Editing a minibinder against a HicB family antitoxin

The starting design is a 71-residue minibinder that lays its first strand alongside a strand of its target, a HicB family antitoxin from a type II toxin-antitoxin system. Every structure and binding effect described here is computed, not measured.

Target sequence: MPKHYQLTAIIEREGDAYVALCPELDVASQGDTIEQARENLKEALQLFLEEASSVEIQERLHDEVLITRLDIAV

Starting binder: SIRLPGALREWGVLAYIILEYEDPENPVLRVLLLAEPEVVKNPELQREIKEYLERELGIKVEIEYKQAKPR

This is the structural model for those sequences.
Amino acid sequence: MPKHYQLTAIIEREGDAYVALCPELDVASQGDTIEQARENLKEALQLFLEEASSVEIQERLHDEVLITRLDIAV
Amino acid sequence: SIRLPGALREWGVLAYIILEYEDPENPVLRVLLLAEPEVVKNPELQREIKEYLERELGIKVEIEYKQAKPR
């Protein structure tokens, strides 16, 4: 059975393209659309998880990740 | 923290992965690049990419290429 991971994708627009980042594993991708950037990130993450040792993965994946936005006044 | 440089996109690199960090006495950054077939099959382009990354990141780089699946 395939092993499953819950990982974060942060996607932002850069010019006329999109960049996706998985901060837990230091993987980044790009695409002309949000979906392409996400799919390229997913493919890269699958490759990393297939090649990395279980120790390296566990050192990077510890706890539940919580993402939020802050409103900062200056 | 490490973002895909725009020049890599123009060459056909779709994603990059930091596989491991180097020993402080011999700093080498190992990366995996997910790329289009023409990049994976082109040694001269691969040399240009390596030289570019070493300039941009300021560290020796060892690169492994994987061919992207058809889109």

Binder L14 and Y16 pair backbone to backbone with target Q30 and A28, and between them binder A15 rests against target S29. Further along, binder I17 meets target V27, A44 and F48, and binder L19 also leans on that phenylalanine. The binder's C-terminal stretch follows a target helix, with K66 at target L47 and E51, K69 at target E43, and R71 at target N40 and E43. Near the other terminus, binder R3 and R9 form salt bridges with target E14 and D16.

Each mutant edits the best binder so far, called the incumbent, and replaces it only if predicted to bind better.

The mutant L19F leaves predicted binding about the same. In the binder's first strand, phenylalanine lies against target F48 just as leucine does, so the larger ring appears to add little. The edit is not kept.

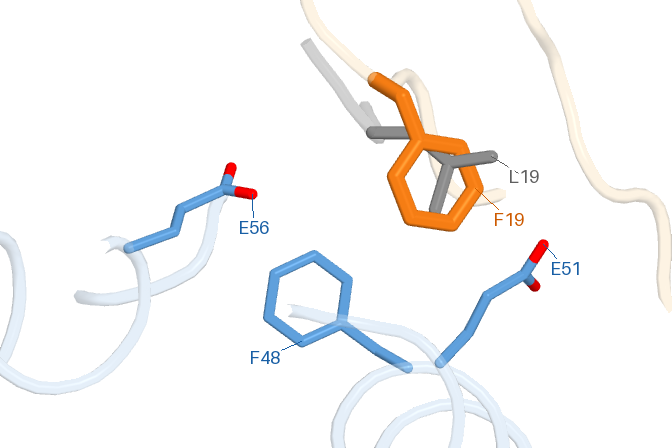
Binder edit L19F, with the old side chain in gray, the new one in orange, and target F48, E51 and E56 in blue. Only one of the repeated predictions is pictured each time, with dashes for its possible hydrogen bonds; the text follows the consensus of the predictions, so the two can differ.

L19V+R71Y is a predicted loss and is dropped. In the incumbent, L19 touches target F48, while R71, in the terminal loop, hydrogen-bonds to target N40 and pairs with the charge of target E43. The mutant has no reliably modelled complex. Valine has less reach and tyrosine cannot form a salt bridge, so either edit could be responsible.

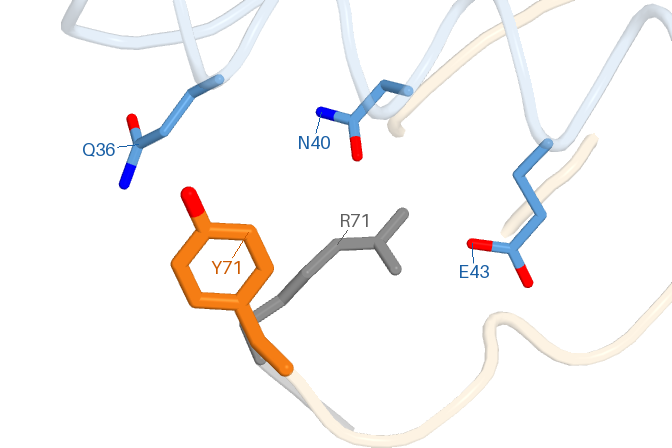
The R71Y edit beside target Q36, N40 and E43.

L19V alone makes no appreciable difference to predicted binding, and the incumbent stays. Valine loses steady contact with target F48, and binder L4 slips off target Q30, apparently at little cost. This points to R71Y as the likelier cause of the preceding loss, perhaps because acidic target E43 loses a positive partner.

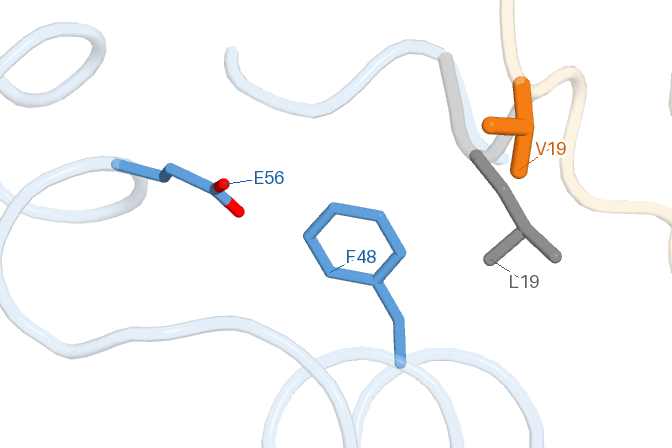
The L19V edit with target F48 and E56.

A68Y+K69F is less likely to bind, by the model, and is set aside. Both positions lie in the binder's terminal loop, where A68 grazes target E43 and K69 lies against it and forms a backbone hydrogen bond to it. The mutant cannot be placed with confidence. Bulky aromatic rings plausibly suit this acidic spot less than alanine and lysine do, though the two edits cannot be separated.

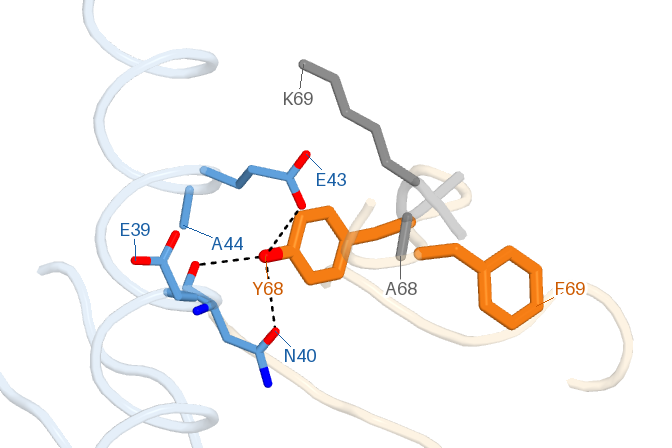
The A68Y+K69F edits near target E39, N40, E43 and A44.

With R3M, predicted binding is essentially unchanged. The arginine, in the binder's opening loop, forms a salt bridge with target E14, whereas methionine finds no lasting partner. That bridge seems dispensable, but removing it brings no benefit, and R3 remains.

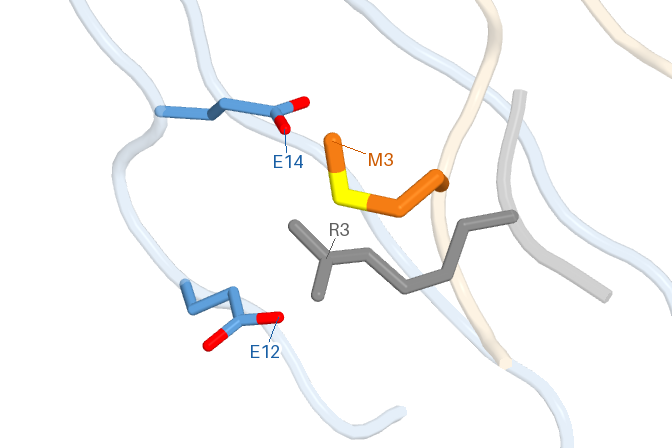
The R3M edit with target E12 and E14.

A15R is predicted to bind far worse and is discarded. The alanine sits against target S29, between the binder residues that pair with the target's backbone. No dependable arrangement emerges for the mutant. A likely explanation is that arginine is too large for the space and pushes the strands apart, even with acidic target E43 nearby.

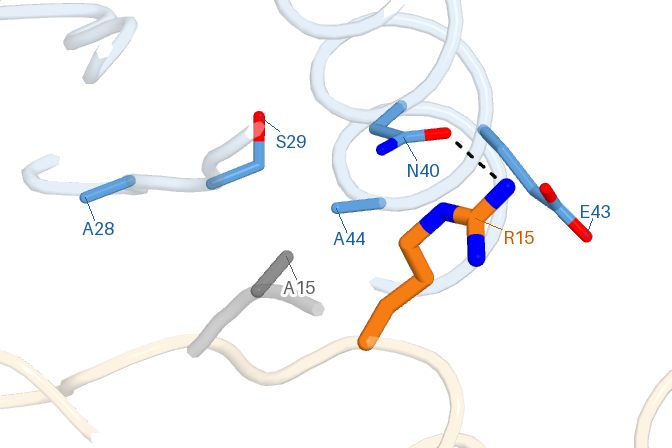
The A15R edit among target A28, S29, N40, E43 and A44.

E20K is about as likely to bind as the incumbent, by the model, and is not adopted. In the loop after the binder's first strand, glutamate only brushes target E56, and lysine only brushes target R60. Binder L4 also loses its contact with target Q30. Position 20 may be too peripheral for a charge reversal to matter.

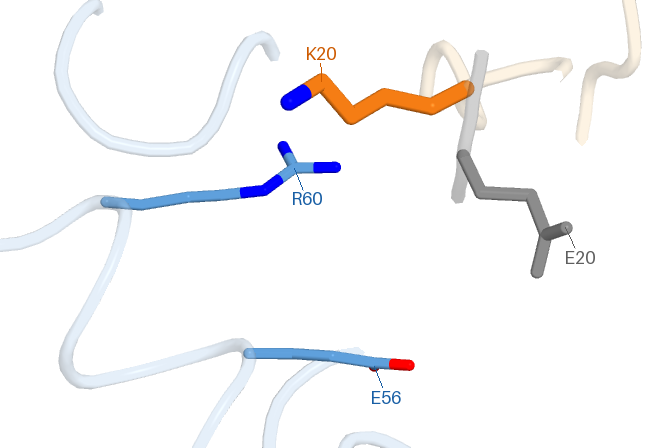
The E20K edit with target E56 and R60.

Y16I is a predicted gain and becomes the incumbent. Isoleucine keeps both the backbone hydrogen bonding and the packing that tyrosine has with target A28. The difference appears at binder I2, which now settles against target D26 and V27 and forms a backbone hydrogen bond to that aspartate. The smaller side chain may let the binder's N-terminus approach in this setting, which would make the benefit indirect.

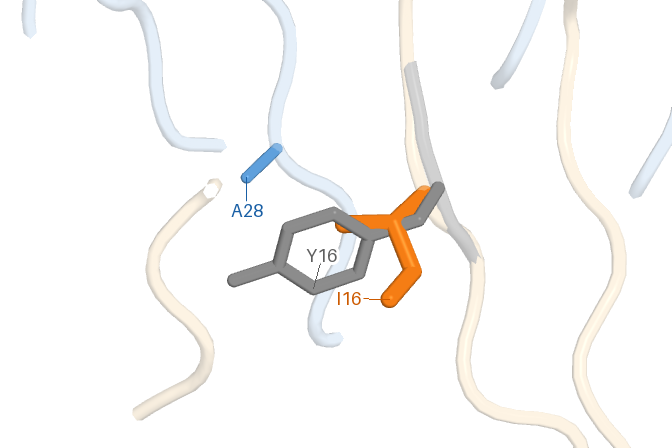
The Y16I edit next to target A28.

L14Q brings a large predicted loss, so leucine stays. In the first strand, L14 pairs with the backbone of target Q30 while its side chain rests on target N40. The mutant's position on the target is uncertain. Since glutamine could make the same backbone bonds, the result suggests that leucine's nonpolar bulk helps seat the strand, even though its target neighbor is polar.

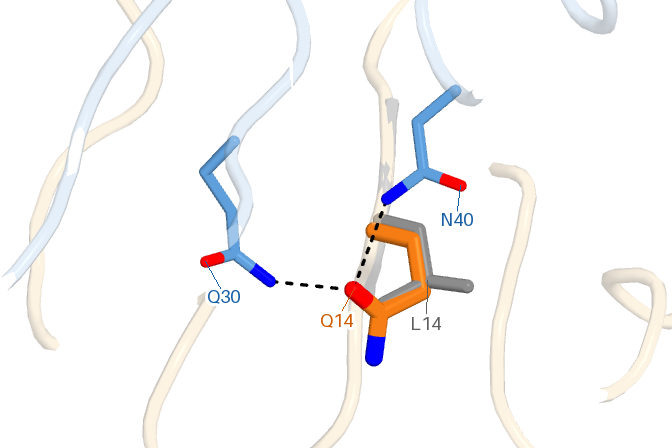
The L14Q edit with target Q30 and N40.

I18P is predicted to bind better and joins Y16I in the incumbent. Near the end of the first strand, isoleucine makes a backbone hydrogen bond to target R60. Proline instead nestles against target D26 and V27, while binder I2 stops packing there and binder I17 gains target L47. Proline often disrupts strands, but here its rigid ring may fit the target's surface and help angle its neighbor toward the target helix.

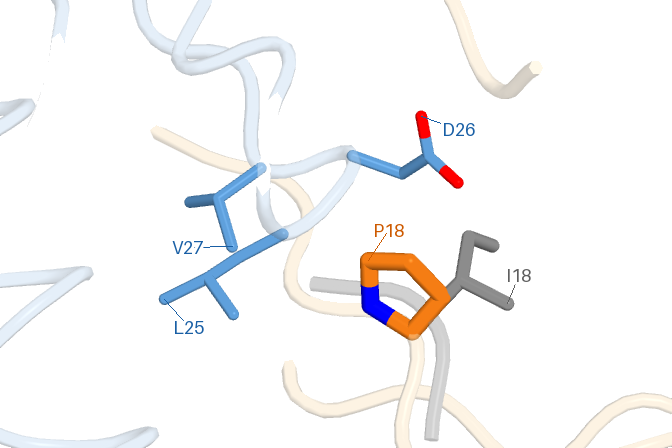
The I18P edit beside target L25, D26 and V27.

S1A+A15M is far less likely to bind, by the model, and is rejected. Binder S1 has only a glancing contact with target D26, whereas A15 lies against target S29 in the middle of the paired strand. The mutant yields no trustworthy complex. Neither edit is tested alone, but crowding at position 15 would explain both this result and that of A15R.

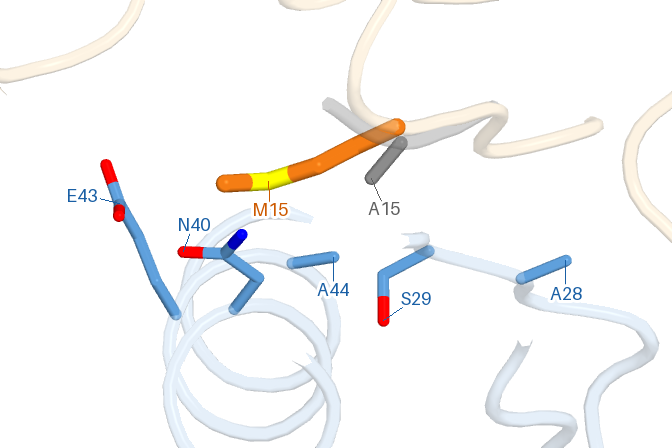
The A15M edit among target A28, S29, N40, E43 and A44.

L19F, made on the present incumbent, gives no clear change in predicted binding and is not kept. The ring now reaches beyond target F48 to E51 and A52. Meanwhile binder L32 shifts from target E51 to L47, and binder E20 comes near the like charge of target E56. Repulsion might offset the extra packing, or that packing may simply be worth little.

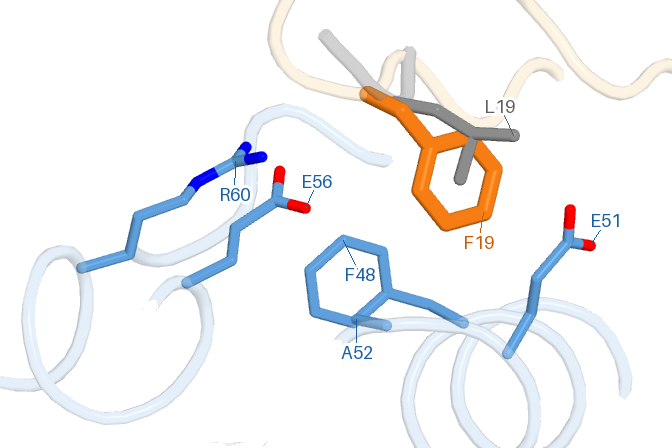
The L19F edit with target F48, E51, A52, E56 and R60.

L19F+L32I is predicted to bind about as well as the incumbent, which stands. Binder F19 again covers target F48, E51 and A52, and in the second strand I32 touches target E51 as leucine does. Binder K66 loses its salt bridge to target E51, and binder E20 approaches acidic target E56 and E59. Once more, a wider footprint brings no evident advantage.

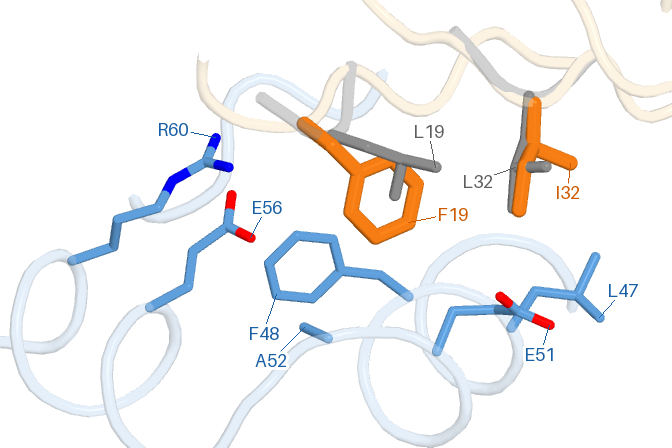
The L19F+L32I edits near target L47, F48, E51 and A52.

For L19F+E20P, predicted binding stays level, and neither edit is carried forward. Binder F19 adds target E51 to the existing contact with target F48. P20 skims target E56 and R60, where the incumbent's glutamate has no stable contact. Binder L32 moves from target E51 to L47, and the salt bridge from binder K66 to target E51 is lost. This edge of the interface seems to rearrange easily.

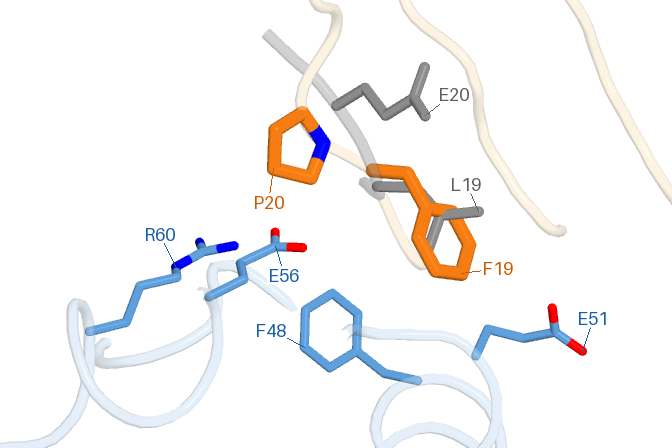
The L19F+E20P edits with target F48, E51, E56 and R60.

E20P alone is neither a predicted gain nor a predicted loss, so the incumbent holds. Neither residue engages the target steadily from this loop position. Elsewhere, binder I17 and L19 let go of target L47 and F48 respectively, binder L32 trades target E51 for L47, and binder I2 regains its packing with target D26. These shifts may roughly cancel.

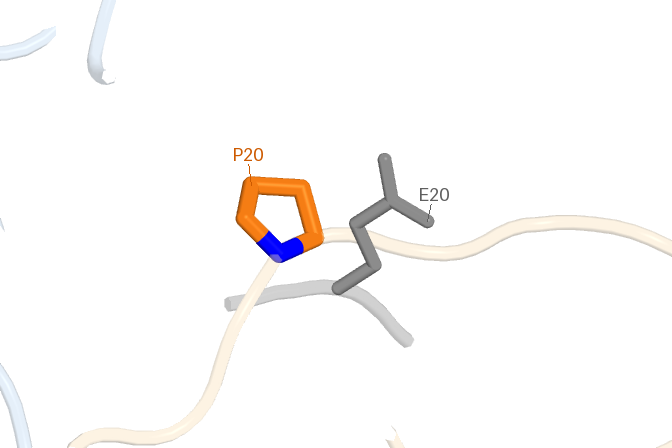
The E20P edit, with no target residue close enough to be drawn.

L45I has no notable effect on predicted binding and is left out. The position lies in the binder's third helix, and neither side chain keeps contact with the target. Binder E20 moves toward target E56, with no apparent consequence.

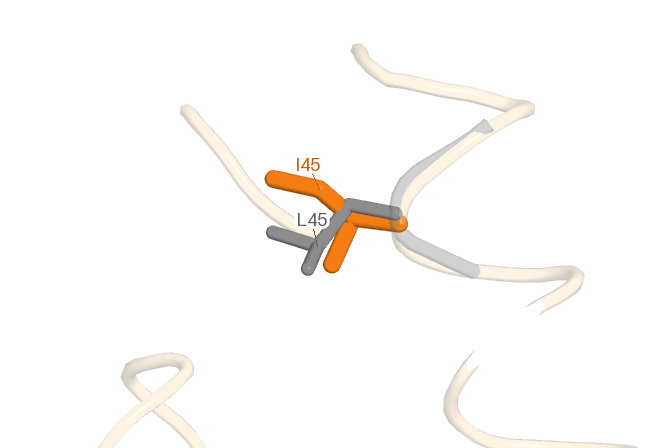
The L45I edit, with no target residue near enough to show.

I16Y+Y65F is more likely to bind, by the model, and takes over as the incumbent. Position 16 returns to tyrosine and retains its backbone pairing with target A28. Position 65, in the binder's third strand, has no persistent target contact before or after. Binder L32 gains target L47, and binder E20 draws near the like charge of target E56. These contacts do not clearly explain the gain. Removing the hydroxyl at 65 may adjust the binder's own packing, or tyrosine at 16 may fit better once P18 is present, but neither edit can be credited alone.

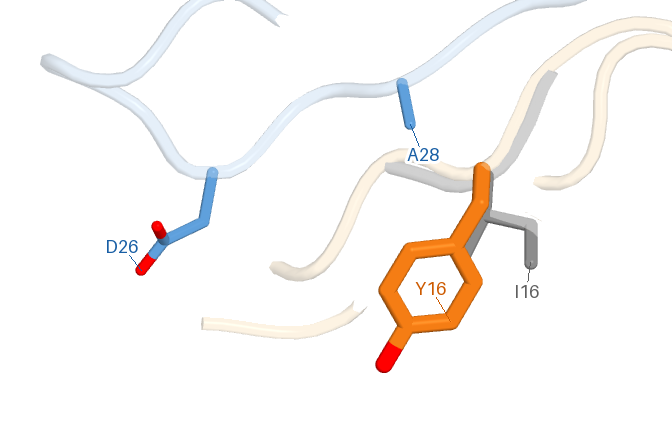
The I16Y edit with target D26 and A28.

This mutant is the best design overall and is predicted to bind far better than the start, with a confidently modelled interface. Because position 16 has reverted, it differs from the starting binder only by I18P+Y65F.

Final binder: SIRLPGALREWGVLAYIPLEYEDPENPVLRVLLLAEPEVVKNPELQREIKEYLERELGIKVEIEFKQAKPR

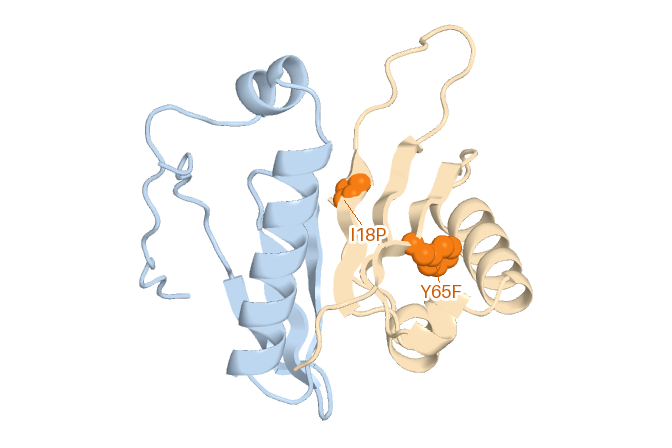
The whole final complex, with the target in pale blue, the binder in pale orange, and the side chains that differ from the start as orange spheres.

Against this target, the predictions favor a binder strand that pairs through positions 14 and 16 with the backbone of target Q30 and A28. They favor nonpolar leucine at 14, small alanine at 15, and proline at 18 against target D26 and V27. Hydrophobic binder I17, never edited, spans target V27, A44, L47 and F48. Position 16 accepts tyrosine or isoleucine, and the best design combines the tyrosine with phenylalanine at 65. Along the target helix, the predictions favor keeping binder K69 and R71 as long, positive side chains beside target E43.

The edits to avoid, by the model, are polar glutamine at binder position 14, long side chains at 15, and probably aromatic rings in the terminal loop facing target E43. The substitutions tried at binder positions 3, 19, 20, 32 and 45 are tolerated but offer no predicted gain, even when they add contacts around target F48.